Our target is YscO, a type III secretion protein from Pseudomonas japonica. The site is a helical surface where acidic and polar side chains sit among hydrophobic ones, and the binder is a nanobody of 125 residues. Every structure and binding outcome here comes from computation, and none from an experiment.

Here is the target's sequence: MQPDPRTLHQLQAARRLRVMQREKADRLHERSREALRQAQERFDLEQADYHEILERLGQHARAGARFDPAQHEQRLLAQQAAHARIEARRRDLVEAQTVQQQALAELLKCKVNQDVADKACQRIAEALRQVREHRESIDVFDSQQARRAAHGL

And here is the starting nanobody: QVQLVETGGGLVQAGGSLRLSCAASGRTFSILVMAWFRQAPGTEREFVALIFNSGLTRYADSVKGRFVISRDNDKNMAYLQMNSLKSEDTAIYYCGAVTKPSGYSLRSPKGYDYWGQGTQVTVSS

Predicted structure:
Amino acid sequence: MQPDPRTLHQLQAARRLRVMQREKADRLHERSREALRQAQERFDLEQADYHEILERLGQHARAGARFDPAQHEQRLLAQQAAHARIEARRRDLVEAQTVQQQALAELLKCKVNQDVADKACQRIAEALRQVREHRESIDVFDSQQARRAAHGL
Amino acid sequence: QVQLVETGGGLVQAGGSLRLSCAASGRTFSILVMAWFRQAPGTEREFVALIFNSGLTRYADSVKGRFVISRDNDKNMAYLQMNSLKSEDTAIYYCGAVTKPSGYSLRSPKGYDYWGQGTQVTVSS
Repeated sequence: MQPDPRTLHQLQAARRLRVMQREKADRLHERSREALRQAQERFDLEQADYHEILERLGQHARAGARFDPAQHEQRLLAQQAAHARIEARRRDLVEAQTVQQQALAELLKCKVNQDVADKACQRIAEALRQVREHRESIDVFDSQQARRAAHGL
Repeated sequence: QVQLVETGGGLVQAGGSLRLSCAASGRTFSILVMAWFRQAPGTEREFVALIFNSGLTRYADSVKGRFVISRDNDKNMAYLQMNSLKSEDTAIYYCGAVTKPSGYSLRSPKGYDYWGQGTQVTVSS
């Protein structure tokens, strides 16, 4: 209950641990953000490639190309394969989003733990300052009374 | 369900610059691609530029080197910086968005599910 300089020292050590834990969570969250960025880029590239294929097919059809059943079947298979690659990248993107969300949640938890530790240190440090200031006020008063008594006025 | 609103159109002299903005609202997290198209009287909508979530861009040959598309995902905004404007750039400019893969090219208006109302750009000689 009474503020103790050793208690402040122990709380400061615990606070340093919370800072280290928050810094680790920060780094992991940043790595997960970069992984998400990369997954988004891979997904966008597959989409771009697929739609370039569709653009070429549309231009070929407008040019009046003759219908060839074997070629048509080949195009449908290629389109299905491209769609499968997009879906694979979409699943990768969703997974990266989940990992990033989990890393963010952990970081926010560590920030709260650090804030609690900071406030605990502040409370004890303030209590110690108030005790010291009160004692110093008494000492100044006592010194003035002793000086006045010594001079006989 | 996504709503798009274009702003920034107007009258500008040839050689001048103009910046168009497209504000997206609604289920903006589902947007995969944003694009600009334009339409002059008596013509079909023409592809101008597109941008993916990652910042990957594509341009029509007629605007390459003069126009820059950009995107601010936090603000759900897309922009079209138009430089060195020519009289043939005169058109209504439309912002388009797509939220799911389609069977159409992204250079085709059919590739986009959502459209804004358009903003007029007029380039005087």

Residues are numbered sequentially along each chain, with no antibody scheme. The starting design holds on mainly through two loops. In CDR2, Phe52 lies against the target's Asp44, Gln47 and Ala48, Asn53 meets its Gln40, Ser54 hydrogen-bonds to its Asp44, and Leu56 rests on its Asp44 and Leu45. In CDR3, Tyr104 and Leu106 engage the target's His51, while Ser105 and Arg107 reach its Glu55. Each mutant is built on the best design so far and compared with it.

We begin in CDR3. When Ser102Arg is introduced, the predicted complex with the target is about as tight as before. The serine only grazes the target's Tyr50, His51 and Leu54, and the arginine merely brushes Tyr50 and His51. The added length and charge find no firm partner, and the starting design stays.

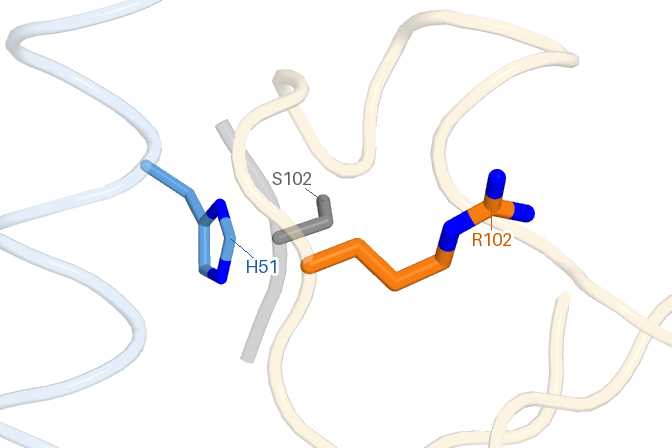
Ser102Arg is shown beside the target's His51, with the old side chain gray, the new one orange and the target blue. In every panel, a dashed line is a polar contact in that particular model; only those that persist from model to model count as bonds in the text.

The modelled affinity conferred by Gly103Ala trails that of the best design so far by a wide margin. The glycine skims the target's Tyr50 and Leu54, and with alanine the nanobody has no reliable placement. Such light contacts don't explain the loss. Glycine allows backbone angles that other residues resist, so the loop may need it for its shape, or may lack room for a methyl group.

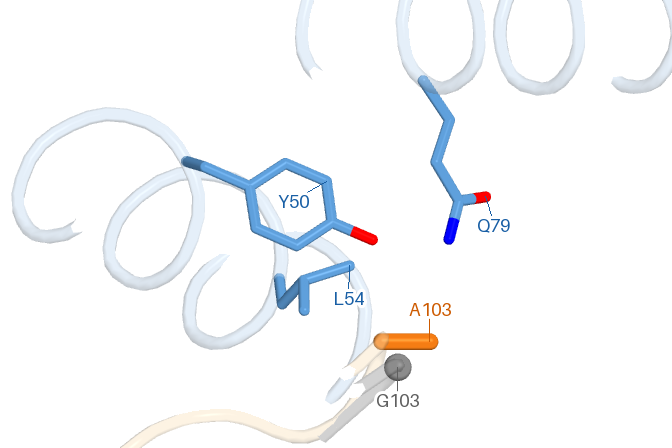
Gly103Ala is overlaid on the earlier pose, near the target's Tyr50, Leu54 and Gln79.

The mutant pairing Asn53Trp with Gly103Ala is expected to show far weaker binding than the best design so far. The asparagine rests on the target's Gln40, but where the bulky tryptophan would sit is unclear, because the whole pose becomes uncertain. Gly103Ala does this much damage alone, so we learn little about the tryptophan.

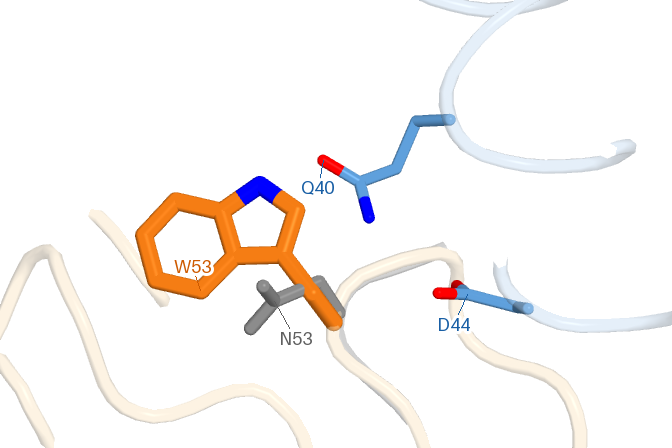
Asn53Trp is overlaid on the earlier pose, beside the target's Gln40 and Asp44.

After Asn53Tyr and Ser102Asn, the binder's computed affinity is roughly level with that of the best design so far. The tyrosine leans on the target's Gln40 just as the original side chain does, while the binder's new Asn102 holds no lasting contact. An aromatic ring apparently fits at position 53, but the pair is not carried forward.

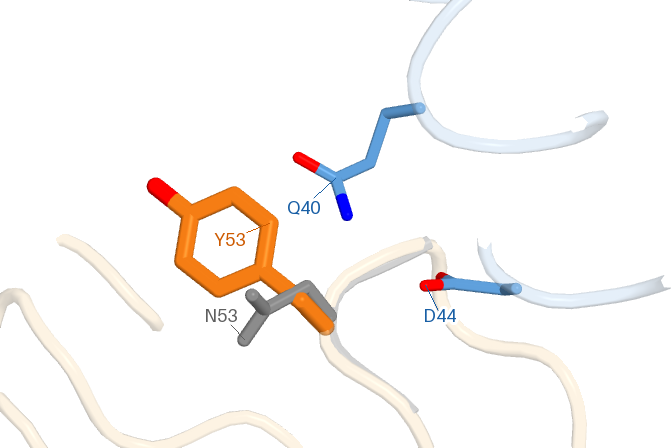
Asn53Tyr appears with the target's Gln40 and Asp44.

When Phe52Ser is introduced in CDR2, the modelled complex is much weaker. The phenylalanine ring covers the target's Asp44, Gln47 and Ala48, and with serine no convincing arrangement emerges. Even polar side chains have carbon atoms for a ring to rest on, and serine is probably too small and polar to replace that packing.

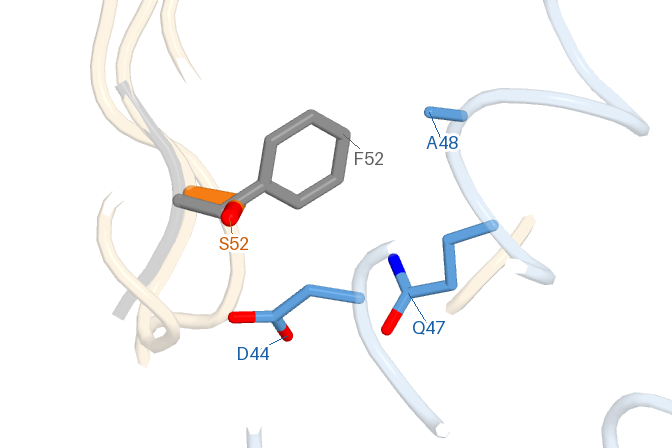
Phe52Ser is placed on the earlier pose, with the target's Asp44, Gln47 and Ala48.

Over in CDR1, the predicted affinity conferred by Leu32His falls far short of the best design so far. The leucine has only glancing contact with the target's Phe43 and Gln47, yet the histidine mutant cannot be placed with confidence. The contacts leave the reason open, though a polar ring may be a poor substitute for leucine beside a phenylalanine.

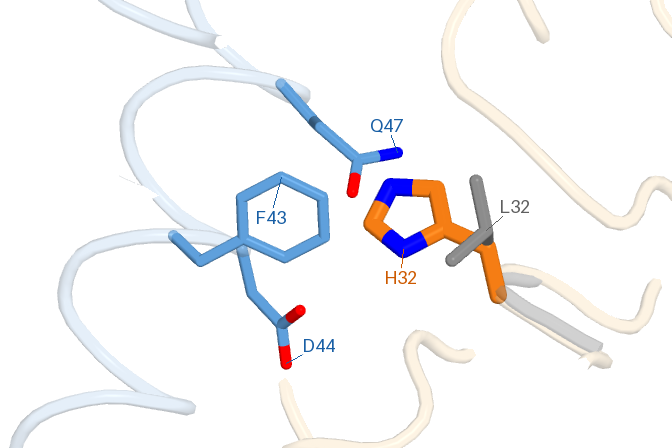
Leu32His is placed on the earlier pose, with the target's Phe43, Asp44 and Gln47.

The Arg58Ala mutant, in CDR2, is predicted to bind far more weakly than the best design so far. The arginine only just reaches the target's Ala48 and Glu52, and without it the pose is unresolved. Attraction to this acidic surface could matter at a distance, but the direct contacts don't account for so large an effect.

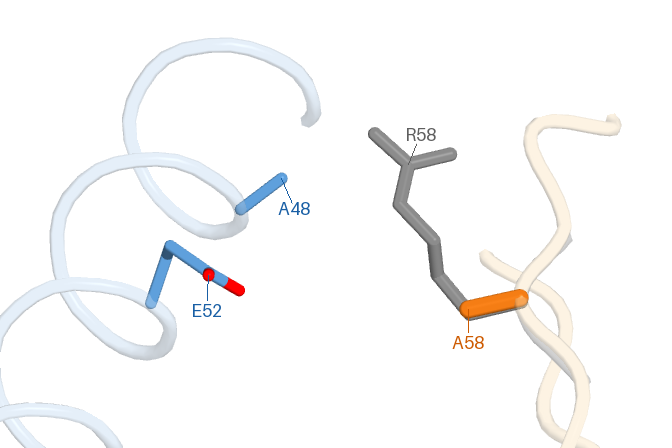
Arg58Ala appears with the target's Ala48 and Glu52.

After Leu106Asn in CDR3, the binder shows a predicted gain in affinity over the best design so far. The leucine simply lies against the target's His51, whereas asparagine keeps that contact and adds a hydrogen bond. An amide of similar size can pair with a histidine as a hydrocarbon cannot, which plausibly explains the gain. We carry Asn106 forward.

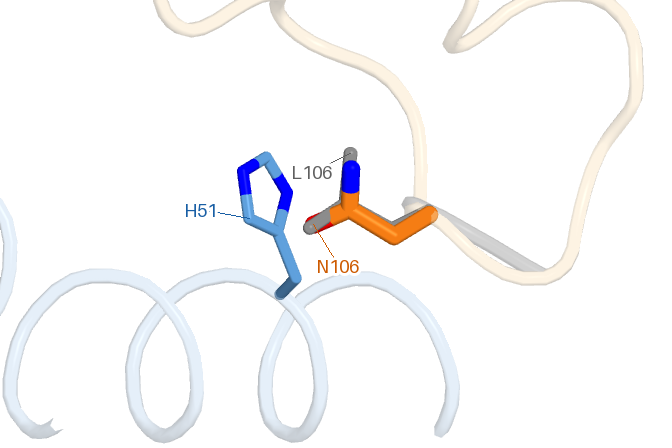
Leu106Asn is shown next to the target's His51.

When Ser54Asp and Tyr104Trp are introduced together, the computed complex is far weaker. The serine hydrogen-bonds to the target's Asp44 and touches its Glu41, while the tyrosine has a backbone hydrogen bond with its His51. The mutant has no dependable pose. A negative charge beside two acidic residues is a reasonable suspect, but we can't separate its effect from the tryptophan's, and neither is kept.

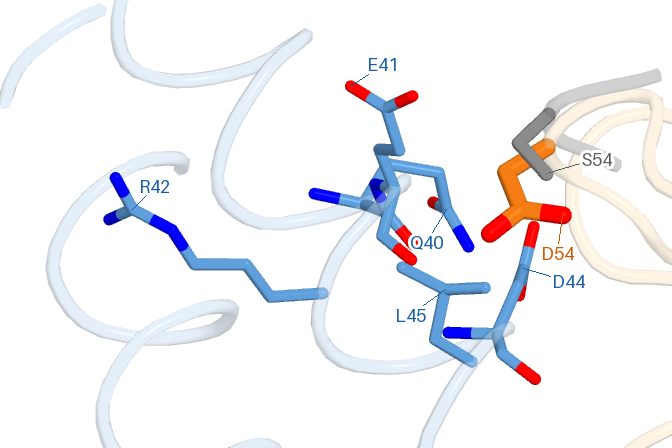
Ser54Asp is superimposed on the earlier pose, among target residues including Gln40, Glu41 and Asp44.

The predicted affinity conferred by Pro101Val, in CDR3, exceeds that of the best design so far. The proline hardly engages the target's Gln47 and Arg90, but valine settles against its Tyr50 and Ile86, natural partners for a branched hydrophobic side chain. Elsewhere, the binder's Leu56 regains contact with the target's Asp44, and Asn106 picks up a backbone hydrogen bond with the target's His51. Releasing proline's constraint may also help the loop seat itself. Val101 stays.

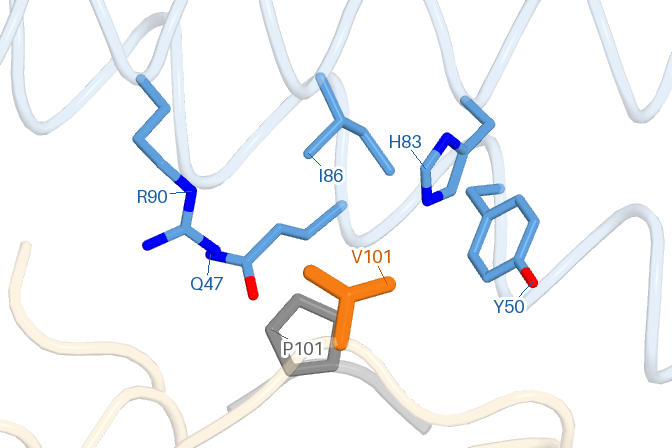
Pro101Val is shown among the target's Gln47, Tyr50, His83, Ile86 and Arg90.

The mutant combining Leu32Tyr and Val101Met is expected to bind much less tightly than the best design so far. By now the binder's Leu32 sits against the target's Phe43, and Val101 against the target's Tyr50 and Ile86. With both enlarged, no clear pose survives. Crowding is plausible, but either substitution could be responsible, and we keep leucine and valine.

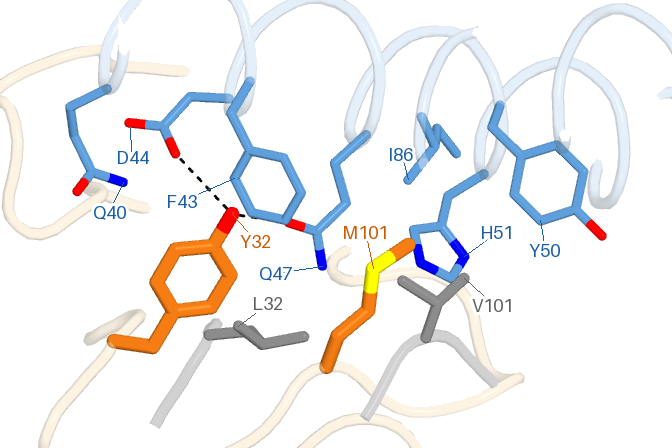
Val101Met and Leu32Tyr appear with target residues including Phe43, Gln47, Tyr50 and Ile86.

After Ser54Lys, the binder shows a large loss in modelled affinity. The serine nestles among the target's Gln40, Glu41 and Asp44, with both backbone and side-chain hydrogen bonds to Asp44. Lysine might seem a good match for those acids, yet it leaves the nanobody without a settled position. This spot seems to value a small hydroxyl group over an opposite charge.

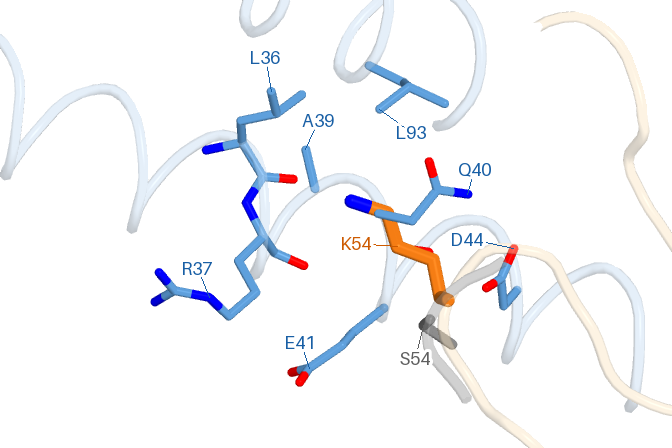
Ser54Lys is superimposed on the earlier pose, among target residues including Gln40, Glu41 and Asp44.

When Phe52Leu is introduced, the predicted complex is far looser. In place of a ring lying across the target's Asp44, Gln47 and Ala48, we get no trustworthy pose. Since both leucine and serine fail here, hydrophobicity alone appears insufficient, and the broad, flat ring is probably what counts.

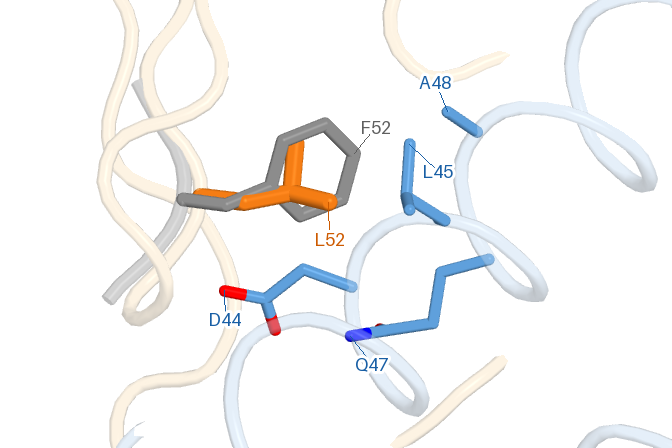
Phe52Leu is overlaid on the earlier pose, with the target's Asp44, Leu45, Gln47 and Ala48.

The computed affinity conferred by Asn53Lys about equals that of the best design so far. Lysine rests on the target's Gln40, as asparagine does. The binder's Val101 gains contact with the target's Gln47, while Ser102 and Asn106 lose backbone hydrogen bonds with the target's Tyr50 and His51, respectively. These shifts may offset one another, and the lysine is not kept.

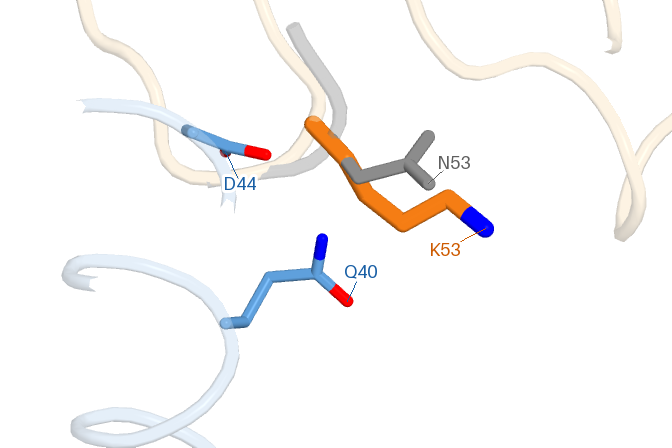
Asn53Lys is shown beside the target's Gln40 and Asp44.

The mutant carrying Ser54Asn and Gly103Leu is predicted to show far weaker binding than the best design so far. It replaces both the serine bonded to the target's Asp44 and the glycine near its Tyr50 and Leu54, and its placement is uncertain. Each position has already responded badly to a larger residue, so either substitution could be the cause.

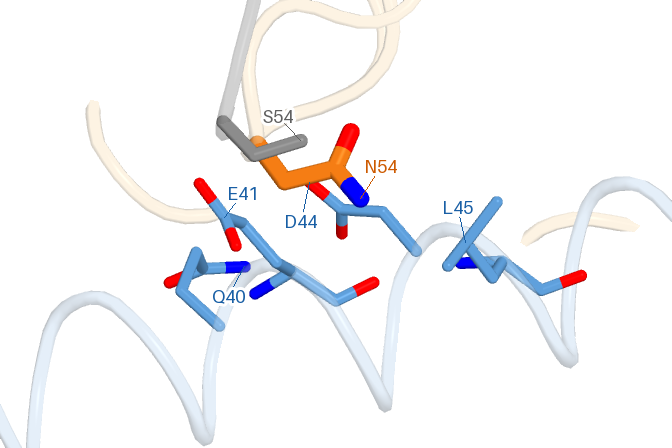
Ser54Asn is placed on the earlier pose, with the target's Gln40, Glu41, Asp44 and Leu45.

After Asn53Val and Ser102Tyr, the binder shows a gain in predicted affinity over the best design so far. Valine keeps the contact with the target's Gln40 and adds a backbone hydrogen bond with its Asp44. Where the serine offers only a backbone hydrogen bond with the target's Tyr50, the tyrosine spreads across Tyr50, His83, Ile86 and Glu87 and hydrogen-bonds to Glu87. A ring tipped with a hydroxyl suits such a mixed patch.

The neighbours adjust too. The binder's Val101 trades the target's Tyr50 for its Phe43 and Gln47 and a backbone hydrogen bond with its His51, while the binder's Leu32 comes away from Phe43. Neither substitution is tested alone, so the credit belongs to the pair, and both go forward.

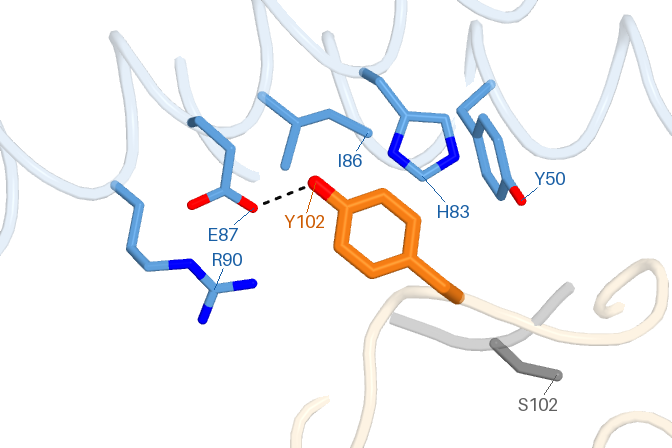
Ser102Tyr is shown among the target's Tyr50, His83, Ile86, Glu87 and Arg90.

When Tyr104Phe is introduced, the modelled complex is essentially no different in strength. Either ring only brushes the target's His51 and Leu54, which suggests that the hydroxyl contributes little here. The tyrosine stays.

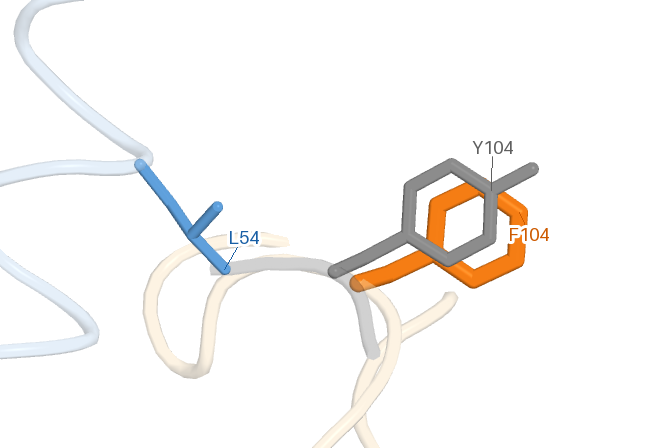
Tyr104Phe appears beside the target's Leu54.

The expected affinity conferred by Leu56Ile is on a par with that of the best design so far. Both isomers lie against the target's Asp44 and Leu45, so the branching seems unimportant. The binder's Tyr102 loses its packing against the target's Glu87 at no evident cost, and we keep the leucine.

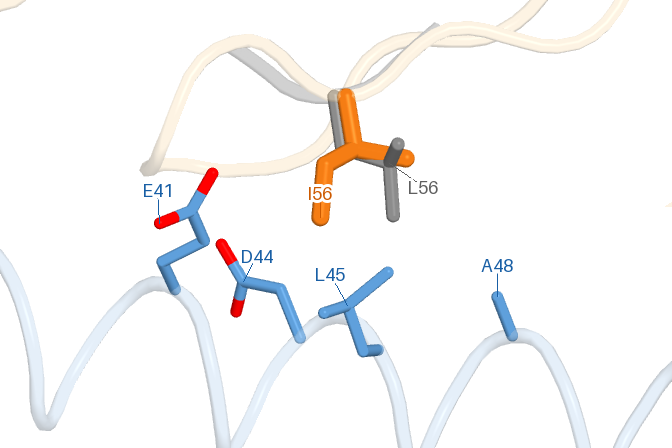
Leu56Ile appears with the target's Glu41, Asp44, Leu45 and Ala48.

The best design overall therefore carries Asn53Val, Pro101Val, Ser102Tyr and Leu106Asn. It is predicted to bind far better than the starting nanobody, and its interface is modelled with confidence.

Here is its sequence: QVQLVETGGGLVQAGGSLRLSCAASGRTFSILVMAWFRQAPGTEREFVALIFVSGLTRYADSVKGRFVISRDNDKNMAYLQMNSLKSEDTAIYYCGAVTKVYGYSNRSPKGYDYWGQGTQVTVSS

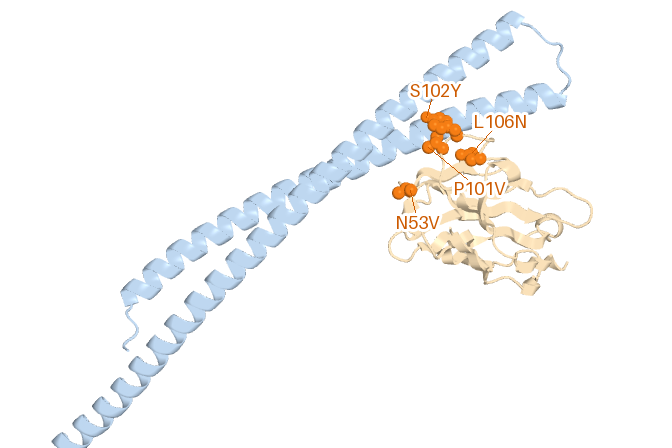
The whole final complex is shown with the target pale blue, the binder pale orange and the side chains that differ from the start as orange spheres.

So what does this target want from a binder? In CDR2, the predictions favor a flat aromatic ring at position 52 and a small serine at 54, both meeting the target's Asp44. Position 56 accepts leucine or isoleucine, and 53 accommodates quite different side chains against the target's Gln40.

In CDR3, they favor a compact hydrophobic valine at 101, facing the target's Phe43 and Ile86, and a hydrogen-bonding asparagine at 106, facing its His51. Tyrosine at 102, introduced together with valine at 53, extends the interface to the target's His83 and Glu87. The binder's Ser105 and Arg107 meet the target's Glu55, though alternatives there are untested.

The predictions argue against enlarging the binder's Ser54 or Gly103, removing the ring of Phe52, putting histidine at 32 or trimming Arg58 to alanine. Adding positive charge brings no predicted gain at the positions tried, despite the acidic site. And light contact is no guarantee that a residue is free to change, since some of the largest predicted losses come from residues that scarcely meet the target.